User: The ribonuclease VapC, the toxin half of a bacterial toxin–antitoxin pair, has a single tryptophan in the chain modelled here, and it lies in the site a small designed protein is meant to cover. What faces it at the start?
Target, VapC: MIGLDTNVLVRYMAQDDPIQSKIATDFIERRLTDSDPGFTSIVAMAETAWVLQHAYGLSGAEVARAIERTLQTDVLVVENEQEIFTATVALREGRGSFADALIAALGARAGCSATVTFDRRALRLPGFELLSVP
Binder, starting design: QKRRLRYEDFIDWDSVSDSAEDNALDFLDELDDDDDDDDDGFGFFLSRSTLRDFARSAAALLRRRRRRQ

The predicted pose of the binder on its target:
């Protein structure tokens, strides 16, 4: 099993580099199999979502679709798939960043009653509480 | 449950908003006009030079897509 870095994922999805996108496509579509898949970490997924949104100007729904496809393909193993999926829902709803949704979802998986934050924008997401002085 | 997908299944470039190119160019300009520090990368492991490379290829891609429409 081989790990895929953010740039491999982005080149594959975007198809915007005539050399690297071809190499990534050959690797993912011809060399990986369901018995010898690629691994995508939470960090790589969060970075991919951010790059697609900010560098490629994609909407939350368009980024969520791309991430959901990584959850659906048989040649990729995605770290913490349930938490990744939860973050795509947040992205589609416009409730906050993909990374913040992951933070709260991972906390909930670990049994946290809440995740505390100084960022009021995160309060649109379930699981966050503001950390403030009384 | 899981199935075999191809690269076309991930992003539908024909449906992407026409503002995406302008947003990508604005992002690229912000990266090029800042105070030159290559290691001020945003967030995770991504360096500023890596972000510039993505931004340049994104802008070129989106410009080619617009011309085909």
């Amino acid at each position: 099993m081989i790990g895929l870095d953010t740039n491999v994922l982005v080149r594959y999805m975007a198809q915007d580099d005539p050399i690297q996108s071809k190499i990534a496509t050959d690797f993912i579509e011809r060399r990986l199999t369901d018995s010898d898949p690629g691994f995508t970490s939470i960090v790589a997924m969060a970075e991919t979502a951010w790059v697609l949104q900010h560098a490629y100007g994609l909407s939350g729904a368009e980024v969520a679709r791309a991430i959901e496809r990584t959850l659906q393909t048989d040649v990729l193993v995605v770290e913490n798939e349930q938490e990744i999926f939860t973050a795509t829902v947040a992205l589609r709803e416009g409730r906050g960043s993909f990374a913040d949704a992951l933070i709260a979802a991972l906390g909930a998986r670990a049994g946290c009653s809440a995740t505390v934050t100084f960022d009021r924008r995160a309060l649109r997401l379930p699981g966050f509480e503001l950390l403030s002085v009384p | 449950q899981k199935r075999r997908l191809r690269y076309e299944d991930f992003i539908d470039w024909d449906s992407v908003s026409d503002s995406a190119e302008d947003n990508a160019l604005d992002f690229l300009d912000e990266l090029d006009d800042d105070d030159d520090d290559d290691d001020d990368g945003f967030g995770f492991f991504l360096s500023r030079s890596t972000l510039r490379d993505f931004a340049r290829s994104a802008a070129a891609l989106l410009r080619r897509r617009r011309r085909r429409q």

Expert: That residue is the target's Trp50, and the binder's Phe27 and Phe42 both pack on it. Nearby, the binder's Phe54 lies against the target's Asn7, Val10, Arg11 and Val51, while its Phe10 covers Tyr12, Met13, Ala66, Arg69 and Thr70. At one edge the binder's Lys2 forms a salt bridge with the target's Glu81. Structures and binding outcomes alike come from computation, not experiment, so read every effect as a prediction.

User: Take Val16Arg + Leu51Trp first. Val16 is in a binder loop, Leu51 in its second helix. What happens?

Expert: Predicted affinity is much lower, and the starting design remains the working design. Val16 had packed on the target's Leu58 and Glu62, while Leu51 only grazed Trp50 and Val51. The mutant has no reliably modelled placement, so there are no new contacts to read, and the pair can't be separated. One possible factor is that arginine puts a charge where a small greasy side chain had met Leu58.

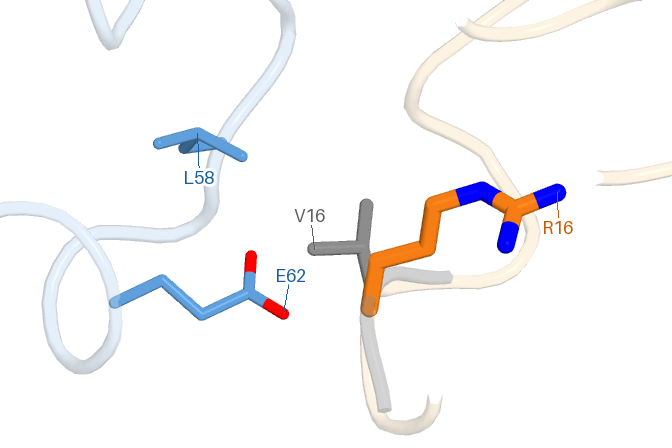
Val16Arg in close-up, with the old side chain in gray, the new one in orange and the target's Leu58 and Glu62 in blue. Here and below, any dashes link polar atoms that lie close in one sampled model; the discussion ignores those that don't recur across predictions.

User: What about Ala24Phe + Leu51Arg? Ala24 is on the binder's first helix.

Expert: This mutant also has much lower predicted affinity, so the working design stands. Ala24 had just brushed the target's Ala55, and Leu51 had only light contact with Trp50 and Val51. Again the model gives no dependable placement. Phenylalanine is far larger than alanine, so crowding at position 24 is a plausible cause, but the arginine at 51 may share the blame.

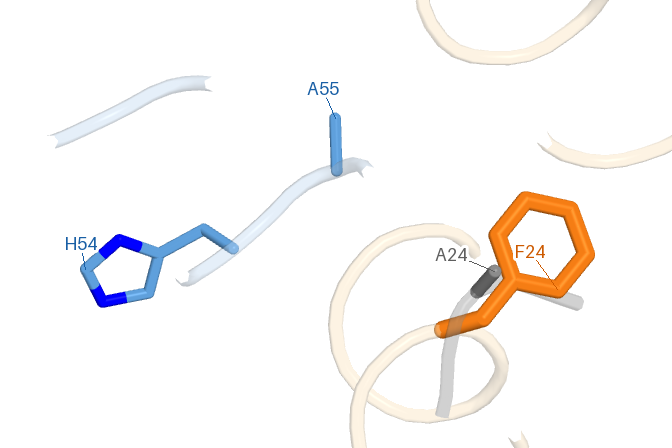
Ala24Phe beside the target's His54 and Ala55.

User: Now two loop positions, Tyr7Pro + Phe42Gly. Does losing two aromatic rings matter?

Expert: Predicted affinity is essentially unchanged, and the working design is kept. Tyr7 had packed on the target's Tyr12, Gln15 and Thr25, with its backbone hydrogen-bonded to Tyr12 and Glu29. Pro7 keeps only the packing on Tyr12 and Gln15, and Gly42 hardly meets Trp50. Elsewhere, the binder's Arg6 gains a salt bridge with Glu29, Leu5 a backbone hydrogen bond to Tyr12, and Trp13 a side-chain hydrogen bond to the backbone of Ala14. These gains may offset the losses.

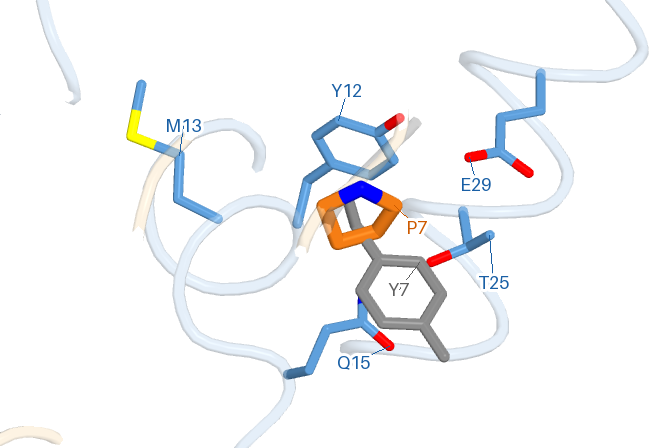
Tyr7Pro with the target's Tyr12, Met13, Gln15, Thr25 and Glu29.

User: Phe42Gly comes back, this time with a helix 1 substitution: Asn23Arg + Phe42Gly. How does that fare?

Expert: Predicted affinity is higher, and this mutant becomes the working design. Asn23 had little contact with the target's Gly57. Arg23 packs on that glycine and its side chain hydrogen-bonds to the glycine's backbone, which a longer, polar side chain could plausibly reach. Gly42 has no steady contact, so Phe42's packing on Trp50 is gone. The benefit belongs to the pair, since neither substitution was tried alone.

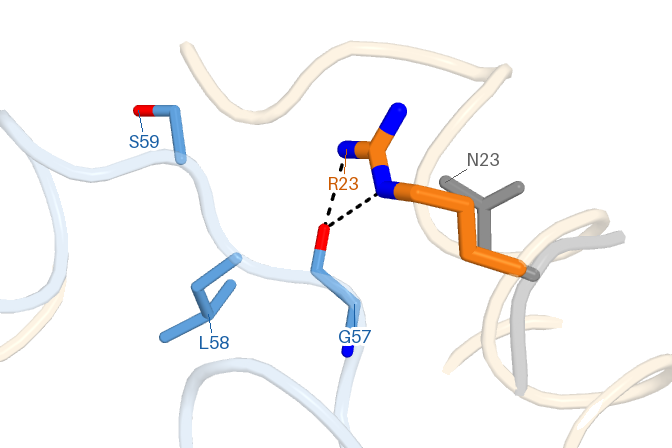
Asn23Arg near the target's Gly57, Leu58 and Ser59.

User: On that background, try Lys2Arg + Leu46Phe. One swaps like charge for like, the other leucine for a ring.

Expert: Predicted affinity is lower, so neither is carried forward. Arg2 keeps the salt bridge with the target's Glu81 and the side-chain hydrogen bond to the backbone of Leu76. It adds one to the backbone of Thr73 but no longer packs on that residue. Phe46 touches Thr6 and Val51 as well as Glu47, where Leu46 had packed on Glu47 alone. The contacts look at least as rich as before, so they don't explain the drop.

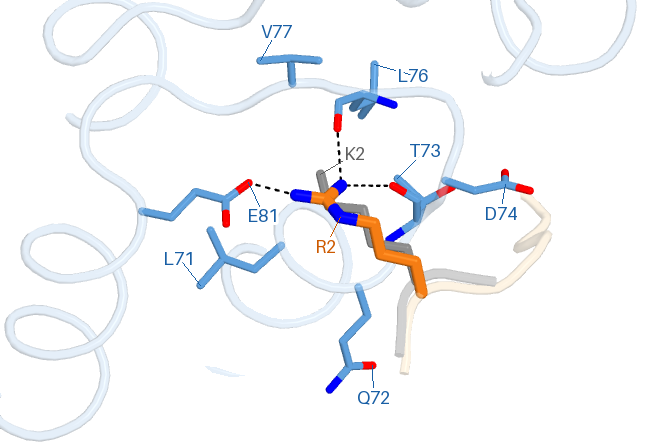
Lys2Arg among the target's Leu71, Gln72, Thr73, Asp74, Leu76, Val77 and Glu81.

User: Then Phe27Tyr + Leu61Pro, one on each helix?

Expert: The mutant's predicted affinity is lower, and the working design doesn't change. Phe27 had packed on the target's Trp50, His54 and Ala55; Tyr27 keeps the last two but loses Trp50. Pro61 still packs on Asp16, as Leu61 did. Proline usually disrupts helices, so strain in helix 2 may contribute, though the pairing leaves the cause open.

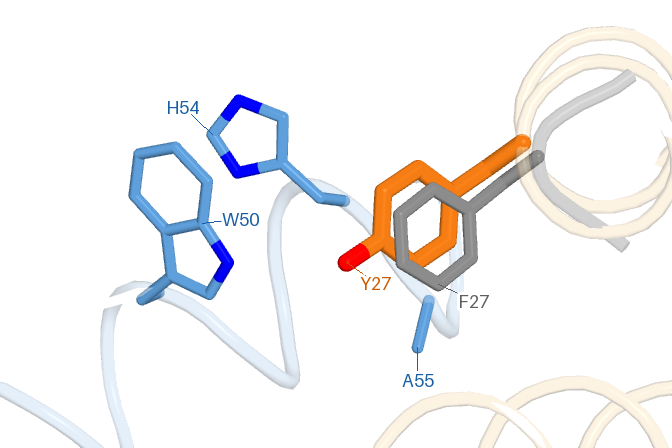
Phe27Tyr with the target's Trp50, His54 and Ala55.

User: Does Phe27Tyr behave differently beside another partner, as in Phe27Tyr + Leu46Phe?

Expert: Predicted affinity is lower here too, and the working design holds. This time Tyr27 packs on Trp50, His54 and Ala55 just as Phe27 did. Phe46 again reaches Thr6 and Val51 in addition to Glu47. Nothing is visibly lost at either position, so the contacts give no reason for the result.

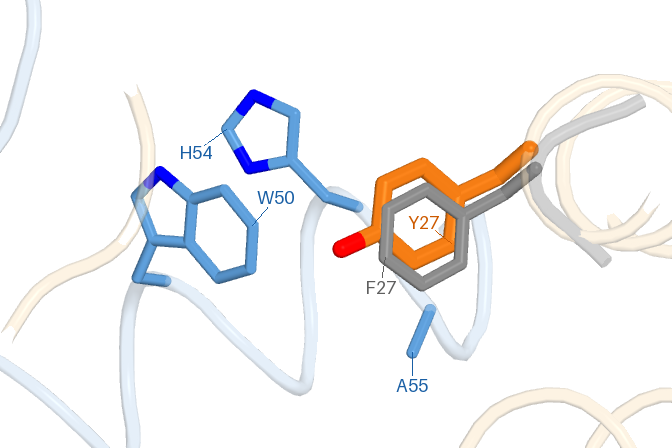
Phe27Tyr, paired with Leu46Phe, beside the target's Trp50, His54 and Ala55.

User: Next, two loop phenylalanines become polar: Phe10Glu + Phe45Asn.

Expert: Predicted affinity is much lower, and both are dropped. Phe10 had packed on the target's Tyr12, Met13, Ala66, Arg69 and Thr70. Glu10 packs only on Met13 and hydrogen-bonds to Thr70. Asn45 keeps the backbone hydrogen bond to Glu47 but loses the packing on Val43 and Glu47. The binder's Arg4 also loses its salt bridge with Asp74. A small charged group is probably a poor stand-in for the broad ring at position 10, though Phe45Asn may add to the harm.

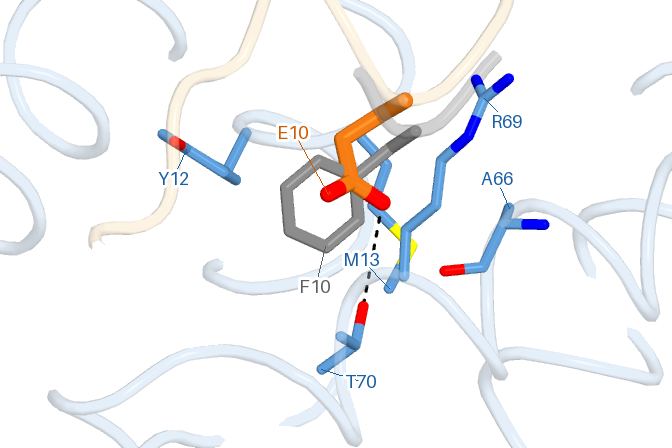
Phe10Glu facing the target's Tyr12, Met13, Ala66, Arg69 and Thr70.

User: How about Ala20Tyr + Phe54Leu, which adds a ring on helix 1 and removes one on helix 2?

Expert: Much lower predicted affinity again, with the working design retained. Tyr20 does gain packing, on the target's Leu58 as well as Gly57. Leu54, however, keeps only Val10 and Val51 and gives up Asn7 and Arg11. The binder's Ser57 also loses its hydrogen bond to Asp16. Leucine is smaller than phenylalanine and has no ring, which may be why it covers less, but Ala20Tyr could matter too.

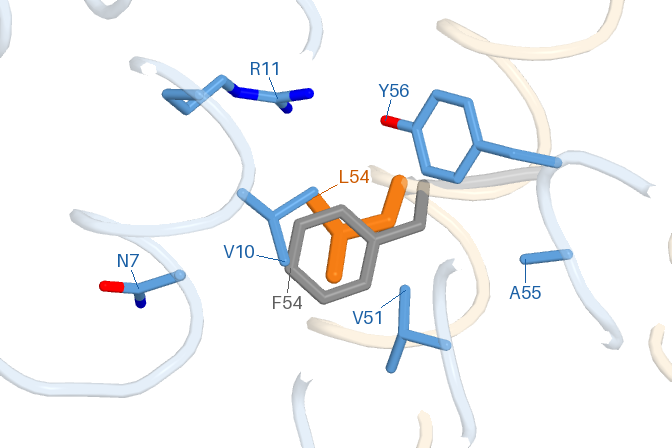
Phe54Leu with the target's Asn7, Val10, Arg11, Val51, Ala55 and Tyr56.

User: And Phe54Leu + Leu61Pro, both on helix 2?

Expert: Predicted affinity is much lower, leaving the working design in place. Leu54 once more holds Val10 and Val51 but not Asn7 or Arg11. Pro61 has no steady contact, where Leu61 had packed on the target's Asp16, and the Ser57 hydrogen bond to Asp16 disappears again. The reduced coverage at 54 and a helix disturbed by proline could both contribute; this mutant can't apportion them.

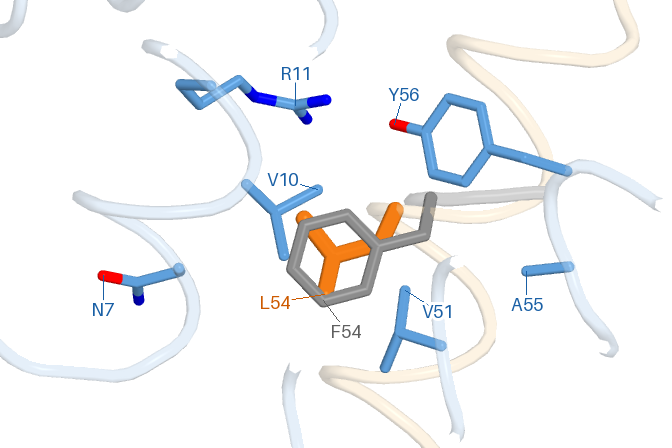
Phe54Leu, paired with Leu61Pro, near the target's Asn7, Val10, Arg11, Val51, Ala55 and Tyr56.

User: Back to the loop, then: Phe10Lys + Val16Met. Does a positive charge suit position 10?

Expert: Nothing suggests so: predicted affinity is much lower, and the working design is unchanged. Phe10 had its broad packing around Tyr12 and Arg69, and Val16 packed on the target's Leu58. The mutant isn't placed with confidence, so its new contacts can't be described. Lysine swaps a greasy ring for a charge close to the target's own positive Arg69, a likely handicap, but Val16Met may also play a part.

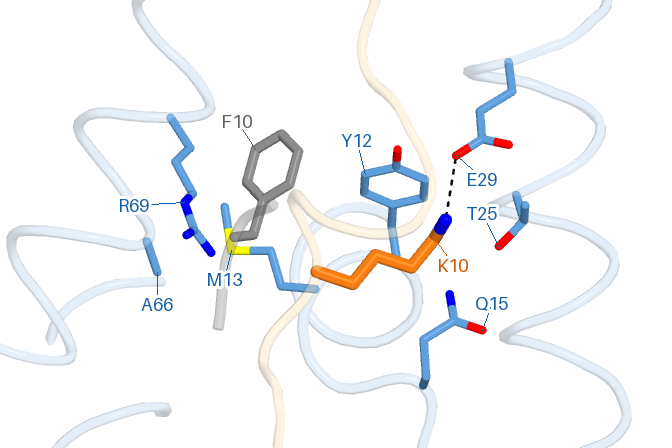
Phe10Lys with the target's Tyr12, Met13, Gln15, Thr25, Glu29, Ala66 and Arg69.

User: Ala24Val + Leu61Phe makes two side chains larger, one per helix. What is the effect?

Expert: Predicted affinity is higher, and the mutant is the new working design. Ala24 barely met the target's Ala55 and Tyr56, whereas Val24 packs on Tyr56. Phe61 packs on Gln15 as well as Asp16. The binder's Phe54 now also packs on Tyr56, and Trp13's side chain hydrogen-bonds to the backbone of Ala14, while Ser57 loses its hydrogen bond to Arg11. Added greasy surface may help, but the credit is shared.

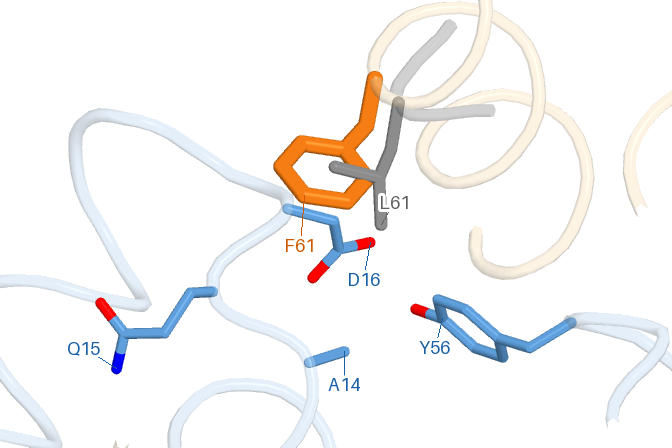
Leu61Phe beside the target's Ala14, Gln15, Asp16 and Tyr56.

User: Would hydroxyls on two rings help, as in Phe27Tyr + Phe54Tyr?

Expert: They make no clear difference to predicted affinity, so the working design stays. Tyr27 hydrogen-bonds to the target's Trp50 instead of packing on it, and still packs on His54 and Ala55. Tyr54 keeps every contact of Phe54 and adds a side-chain hydrogen bond to the backbone of Asn7. The binder's Leu51 loses its packing on Trp50. Keeping a ring at 54 may be what preserves the fit there.

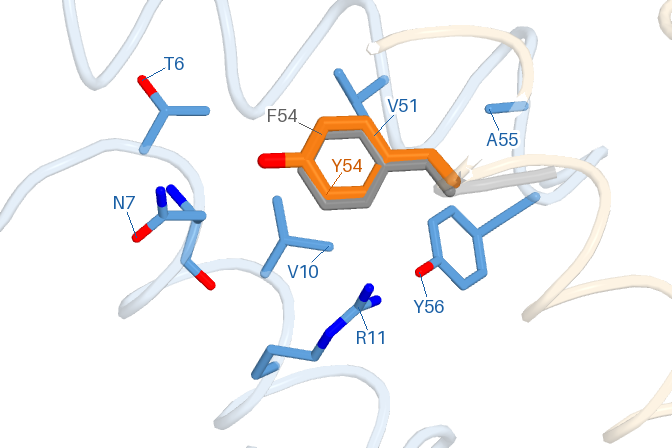
Phe54Tyr with the target's Thr6, Asn7, Val10, Arg11, Val51, Ala55 and Tyr56.

User: What does Arg4Lys + Ala60Arg do, given that lysine keeps the charge?

Expert: Predicted affinity stays about level, and the substitutions aren't adopted. Arg4 had packed on the target's Asp74 and Val75 and formed a salt bridge with Asp74; Lys4 hardly touches Asp74. Position 60 has no steady contact before or after. Two hydrogen bonds also go, from the backbone of the binder's Asp9 to Arg65 and from Arg64's side chain to the backbone of Asp16. The contacts alone would suggest a loss, so they don't account for the level result.

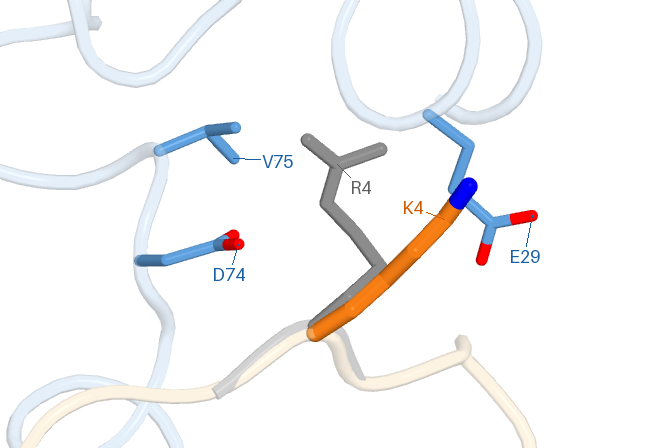
Arg4Lys near the target's Glu29, Asp74 and Val75.

User: Consider Leu5Tyr + Arg23Leu, which revisits position 23.

Expert: Predicted affinity is about the same, and the working design remains. Tyr5 packs on the target's Arg69, Gln72 and Thr73 as Leu5 did, and adds a hydrogen bond to Gln72. Leu23 still packs on Gly57 but can't replace arginine's hydrogen bond to its backbone. The new polar contact may make up for the lost one.

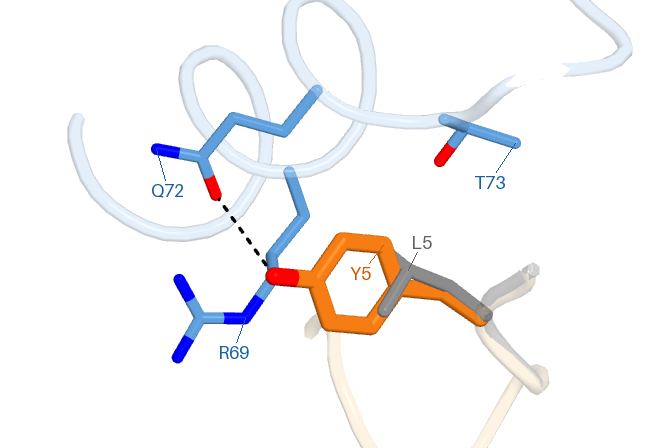
Leu5Tyr with the target's Arg69, Gln72 and Thr73.

User: And Val24Tyr + Ser57Trp, with a large ring on each helix?

Expert: Predicted affinity is much lower, and the working design is kept. Val24 had packed on the target's Tyr56; Tyr24 only skims His54 and Ala55. Trp57 packs on Asp16 and Asp17, but Ser57's hydrogen bond to Asp16 is gone, as is Phe54's packing on Tyr56. Both new side chains are much bulkier, so crowding is a reasonable guess, without showing which one matters more.

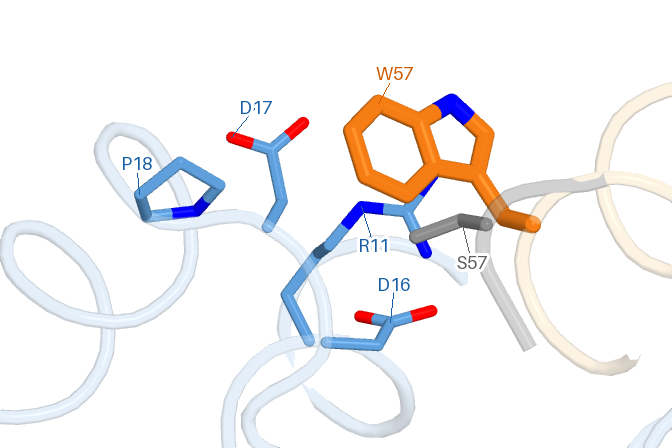
Ser57Trp near the target's Arg11, Asp16, Asp17 and Pro18.

User: Which design comes out best overall?

Expert: It is the one carrying Asn23Arg, Phe42Gly, Ala24Val and Leu61Phe, with a much higher predicted affinity than the starting design.
Best design: QKRRLRYEDFIDWDSVSDSAEDRVLDFLDELDDDDDDDDDGGGFFLSRSTLRDFARSAAAFLRRRRRRQ

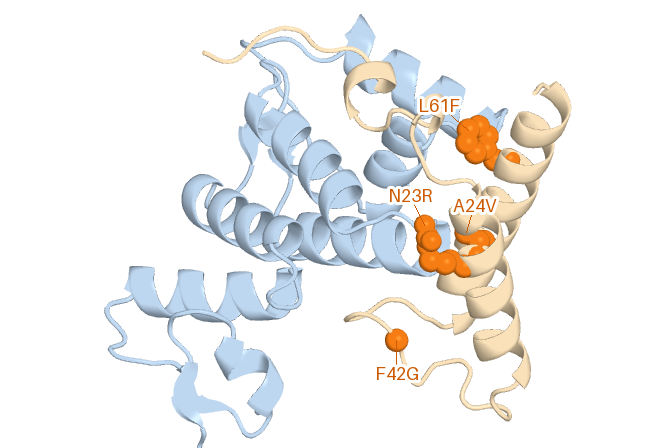
The whole complex, with the target in pale blue, the binder in pale orange and the side chains that differ from the start as orange spheres.

User: So what does this target want from a binder?

Expert: The predictions favor broad aromatic side chains at two binder positions. Position 10 should hold phenylalanine over Tyr12, Met13, Ala66, Arg69 and Thr70; both mutants with a charge there fare much worse. Position 54 suits phenylalanine or tyrosine against Asn7, Val10, Arg11 and Val51, while leucine appears only in much weaker mutants.

Size matters at position 24, where valine on Tyr56 is in the best design and both phenylalanine and tyrosine come with large losses. At 61, phenylalanine near Gln15 and Asp16 is favored and proline is best avoided. Valine at 16, against Leu58, and serine at 57, near Asp16, also look worth keeping.

Other positions are more forgiving. Arginine at 23 can hydrogen-bond to the backbone of Gly57, yet leucine there, alongside Leu5Tyr, costs nothing clear. Glycine at 42 is tolerated even though it gives up packing on Trp50. Phe27 still covers that tryptophan, and tyrosine there never brings a gain. At the edge, Lys2 pairs with Glu81, and its one tested replacement, arginine, came in a weaker mutant. Since every mutant combined two substitutions, these are leanings about single positions, not proofs.